Side-chain changes in a nanobody directed at a helix-turn-helix protein

The starting design was a 118-residue nanobody (VHH) that took up no well-defined position on its target, a putative DNA-binding transcriptional regulator of the helix-turn-helix type from Gammaproteobacteria. All structures and effects on binding were computed, not measured.

Target: MNTIGKKIREIRKQRGLTQEQLAAACCLLGFDLSRSTLAKVESQNRQVTDYEIRYFAQALKVSEGDFFINSEQK

Starting design: EVQLVESGGGLVQPGGSLTLSCAASGFTDSDSGNAWYRQAPGKKRELVAAILFGNGIVYMDSVKGRFTISRDNAKNSVYLQMNSLRAEDTAVYYCARVSVRRPSDFSWGQGTLVTVSS

Residues are numbered sequentially along each chain. Each variant was built on, and compared with, the best design so far, called the incumbent.

1. N34D/F106S altered CDR1 and CDR3, where neither original residue had an assignable partner. Predicted binding was about the same, and the starting design was retained. The nanobody still lacked a settled position, so contacts offered no explanation.

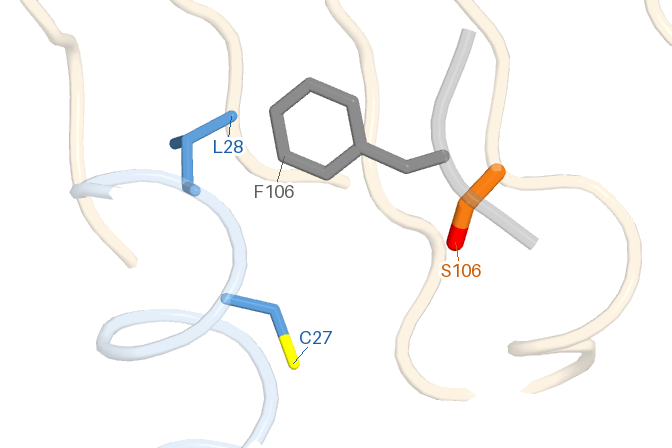
F106S near target C27 and L28, with the old side chain gray, the new one orange and target residues blue. These views use one predicted model apiece and draw its polar contacts as dashes; the text goes by what most predictions agree on, which may be fewer bonds.

2. G54L/F106I put aliphatic side chains in CDR2 and CDR3, again at positions without known partners. The pair raised predicted affinity and was carried forward. L54 lay against target G16 and L17, and I106 against target C27. These nonpolar contacts probably helped anchor the loops, though neither change was tested alone.

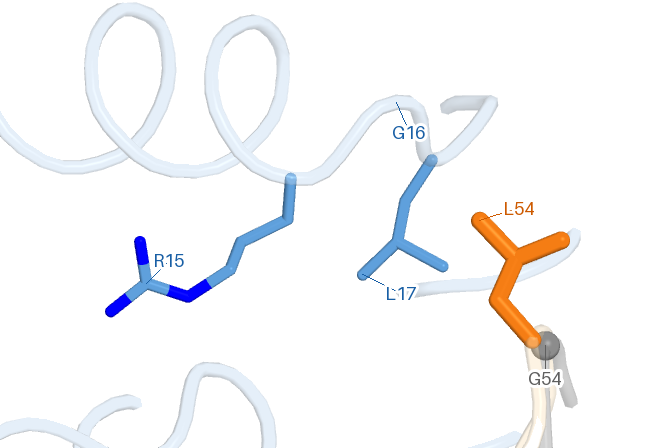
G54L beside target R15, G16 and L17.

3. L52V/L54S shortened L52, which touched target A25, L29 and A59, and L54, which touched target G16 and L17. The result was weaker modelled binding. V52 no longer reached target A59, and S54 only grazed target L17, suggesting that CDR2 needed the reach of its leucines.

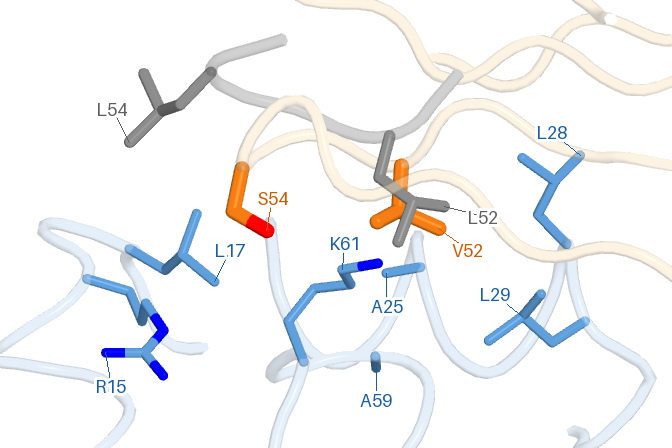
L52V/L54S among target L17, A25, L29 and A59.

4. F53W/R97Y replaced F53, which rested on target Q21, A24 and A25, and R97, which brushed target L28. Predicted binding was far worse than the incumbent's. No reliable arrangement remained; the indole may have been too large for this helical surface, or the tyrosine poorly accommodated.

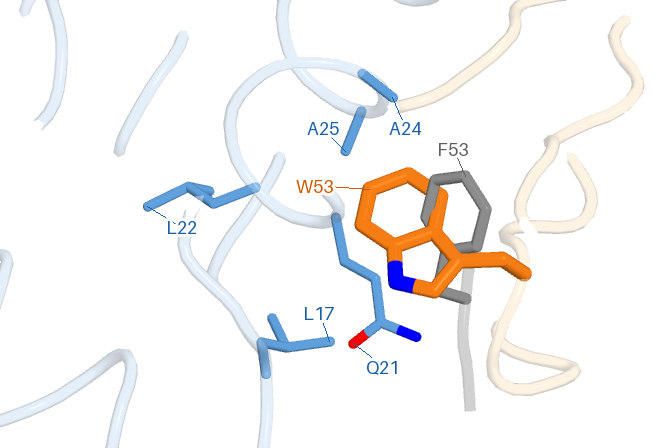
F53W, laid onto the incumbent's pose, near target Q21, A24 and A25.

5. F53L/S104I replaced the same phenylalanine along with S104, which lightly touched target C27 and D32. Introduced into the incumbent, the pair produced a loss in computed binding. The nanobody's placement became uncertain, possibly for want of the flat ring against the target helix.

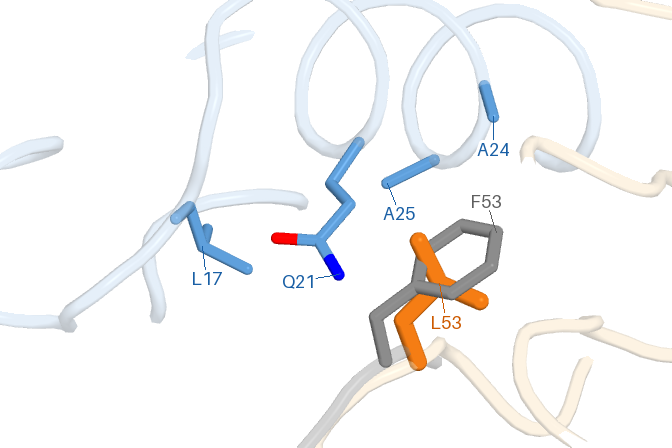
F53L beside target L17, Q21, A24 and A25.

6. V100A/S104R trimmed V100, which contacted target E20 and Q21, and lengthened S104, at the fringe of target C27 and D32. The variant was expected to bind better and became the incumbent. R104 formed a salt bridge with target D32 and lay along target C27, L33 and S34. A100 still touched target Q21, and binder P103 now met target E20. Arginine's charge and reach offered a likely reason, although the smaller residue at 100 may also have helped.

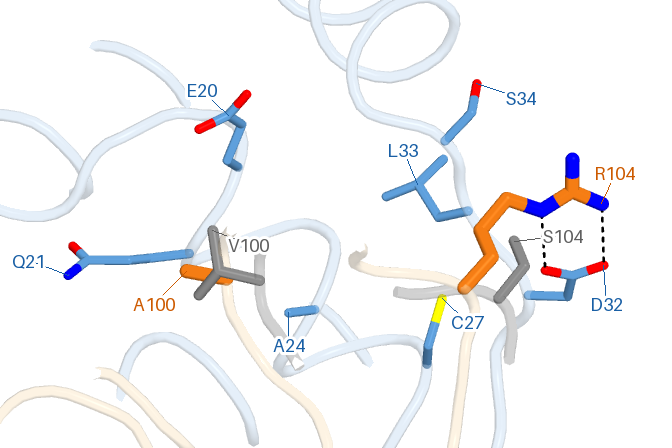
V100A/S104R with target E20, Q21, C27, D32, L33 and S34.

7. G56N/I57E changed G56, which had no consistent partner, and I57, whose backbone hydrogen-bonded to target K61. Predicted binding improved, and both changes were kept. N56 hydrogen-bonded to the backbone of target Q58 and leaned on target K61, while binder L54 gained target R15 and L60. E57 made no lasting contact, so the amide and a better-seated CDR2 were plausible contributors, though an indirect effect of the glutamate remained possible.

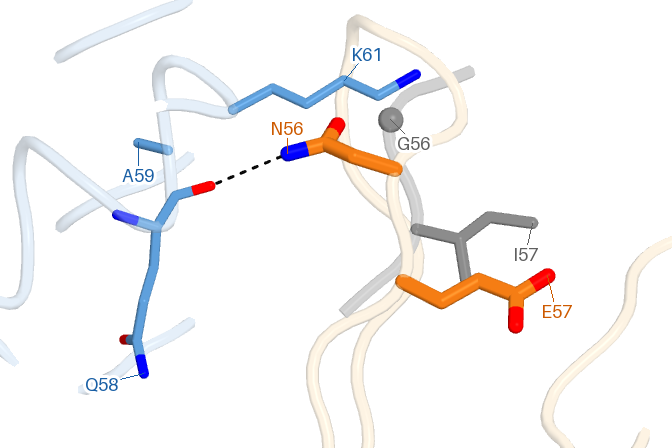
G56N/I57E near target Q58, A59 and K61.

8. L54Y/R104S exchanged the leucine lying against target R15, L17 and L60 and the arginine paired with target D32. Relative to the incumbent, this sharply lowered predicted affinity. Y54 kept target L17 and hydrogen-bonded to the backbone of target A59, while S104 merely skimmed target C27. The new bond apparently could not offset the lost salt bridge and packing.

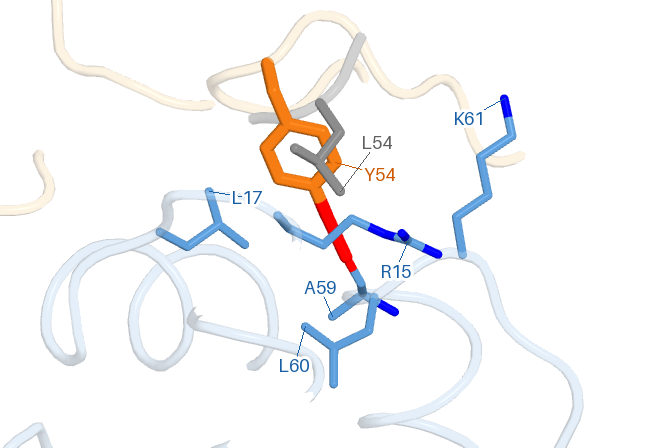
L54Y among target R15, L17, A59 and L60.

9. D31G/A35V removed the side chain hydrogen-bonded to target Q21 and enlarged A35, which touched target L28. It produced weaker modelled binding. G31 had no stable partner, and V35 still met target L28. Binder L52 shifted from target A25 to L28, and binder A100 and P103 lost target E20 and A23, respectively. The missing bond, the added bulk or both may have unsettled the fit.

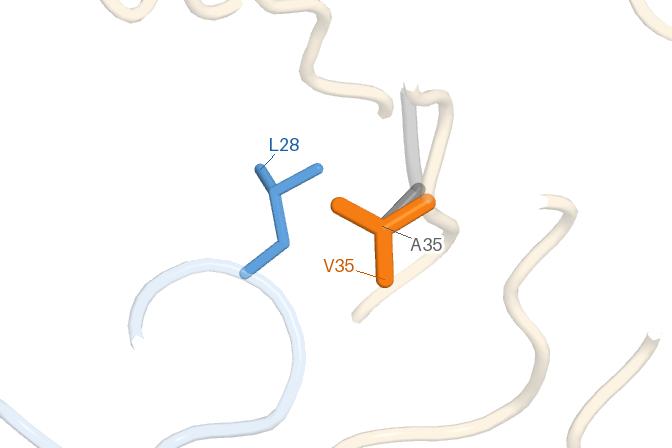
A35V against target L28.

10. D31T/L52I replaced the aspartate bonded to target Q21 and the leucine resting on target A25 and L29. Computed binding fell below the incumbent's. T31 did not engage the target, and I52 kept target A25 but traded L29 for A59. Threonine probably lacked the reach or charge for the hydrogen bond, and isoleucine's branching may have redirected the packing.

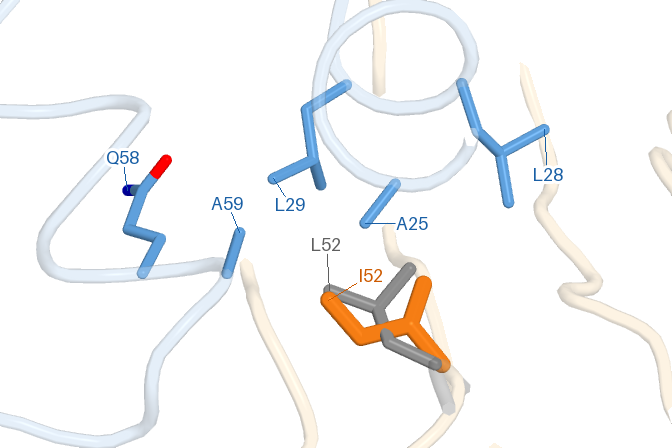
L52I among target A25, L28, L29 and A59.

11. F53L/I106Y changed the ring covering target Q21, A24 and A25 and the isoleucine on target C27. The pair brought a predicted loss in binding. L53 touched target L17 and Q21, leaving the alanines. Y106 lay against target C27 and hydrogen-bonded to its backbone, while binder V98 gained that cysteine and R104 lost it. Uncovering the alanines may have outweighed the additions.

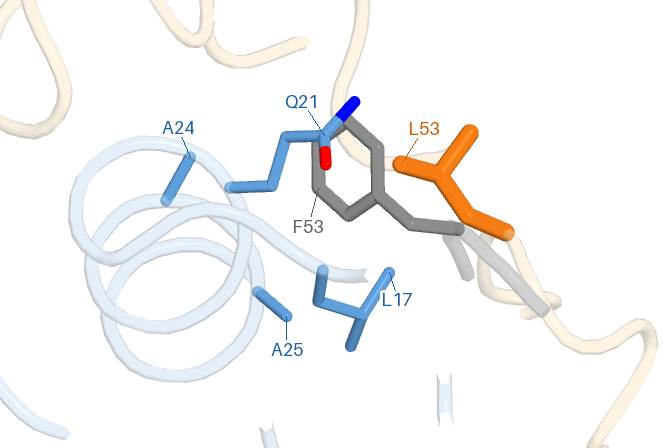
F53L with target L17, Q21, A24 and A25.

12. F53T/V58T put threonine in place of F53, on target Q21, A24 and A25, and V58, on target L29 and Q58. It was expected to weaken binding. T53 reached only target L17, and T58 retained just a faint hold on the valine's partners. Both sites seemed better served by nonpolar surface.

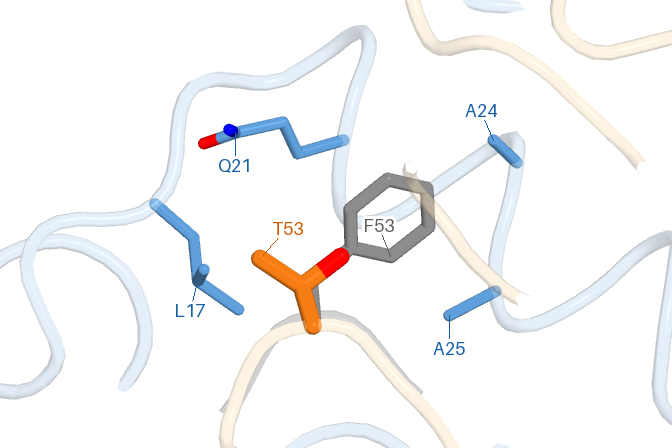
F53T near target L17, Q21, A24 and A25.

13. D31N/A96Y neutralized the aspartate bonded to target Q21 and enlarged A96, which scarcely reached target L28. Predicted binding was reduced. N31 held no regular contact, whereas Y96 pressed on target L28. Nearby contacts shifted: binder A100 gained a backbone hydrogen bond to target Q21, but binder L52, V98 and A100 lost target A25, A24 and E20, respectively. Losing the carboxylate or crowding the interface could each have been responsible.

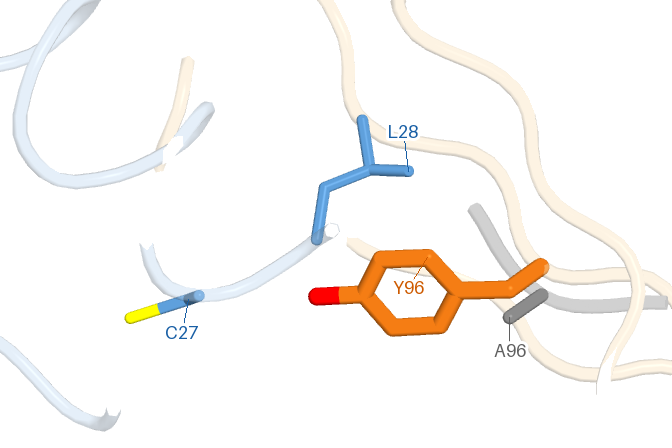
A96Y beside target C27 and L28.

14. A35L/F53Q enlarged the alanine on target L28 and substituted an amide for the ring on target Q21, A24 and A25. This greatly lowered predicted affinity. The complex had no dependable geometry, so crowding at 35 and lost nonpolar packing at 53 could only be conjectured.

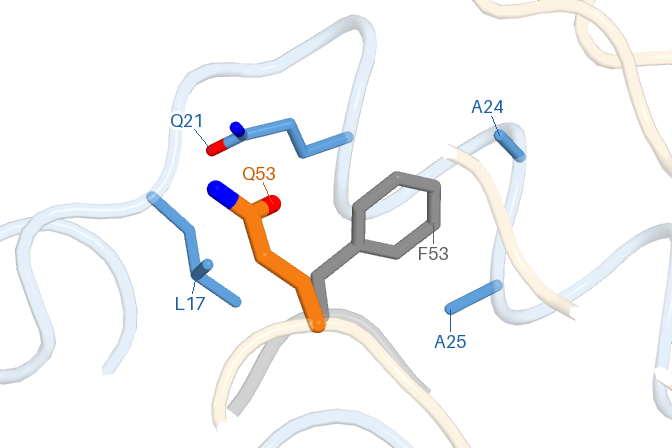
F53Q, laid onto the incumbent's pose, near target Q21, A24 and A25.

15. N56F/V98L replaced the asparagine that engaged target Q58 and K61 and the valine on target A24 and L28. Much weaker modelled binding resulted. F56 touched target R15 and K61 without the backbone hydrogen bond, and L98 kept the valine's partners. Binder L54 lost target R15 and L60, suggesting that the ring displaced it, and binder A100 lost target E20.

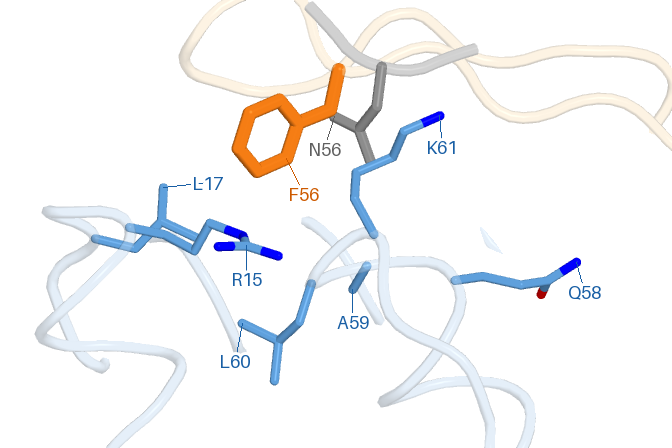
N56F among target R15, Q58, L60 and K61.

16. F53Y/A96W added a hydroxyl to the ring on target Q21, A24 and A25 and an indole to the alanine just within reach of target L28. Predicted binding was far poorer than the incumbent's. No trustworthy placement emerged to explain this; tryptophan's bulk was a plausible cause, but the tyrosine could not be excluded.

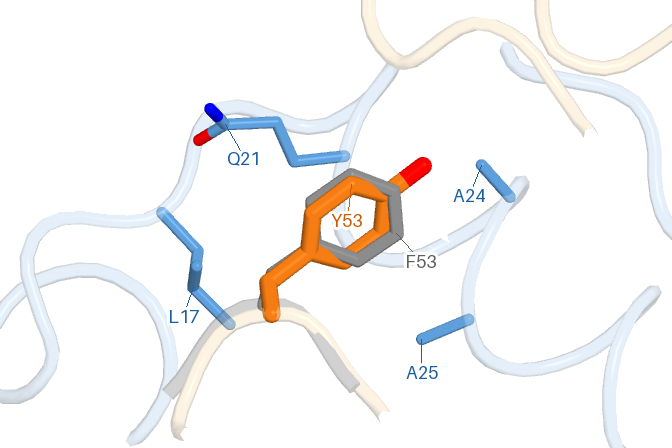
F53Y beside target L17, Q21, A24 and A25.

The best design overall was variant 7, which carried G54L/G56N/I57E/V100A/S104R/F106I. It had a confidently modelled interface and was predicted to bind far better than the start.

Final design: EVQLVESGGGLVQPGGSLTLSCAASGFTDSDSGNAWYRQAPGKKRELVAAILFLNNEVYMDSVKGRFTISRDNAKNSVYLQMNSLRAEDTAVYYCARVSARRPRDISWGQGTLVTVSS

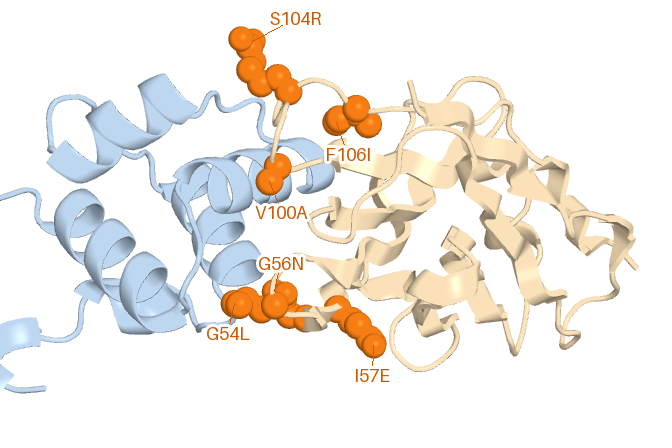
The final complex, with the target pale blue, the binder pale orange and side chains differing from the start as orange spheres.

The predictions favored a close-fitting nonpolar surface over target A24, A25, C27, L28 and L29. Binder F53 supplied a plain aromatic ring, and A35, L47, L52, V58, V98, P103 and I106 supplied aliphatic packing. A leucine at binder position 54 extended this surface to target R15, L17 and L60, and alanine sufficed at 100. Around it, the favored polar pairings were binder D31 with target Q21, binder R104 with target D32, and binder Y37 and N56 with the target backbone at L28 and Q58, respectively.

The predictions disfavored variants that replaced binder D31, F53, N56 or R104, reshaped the leucines at 52 and 54, or added bulk near target L28 at binder positions 35, 96 or 98. Because changes came in pairs, these preferences were inferences, best supported at binder F53 and D31, where varied replacements consistently accompanied weaker predicted binding.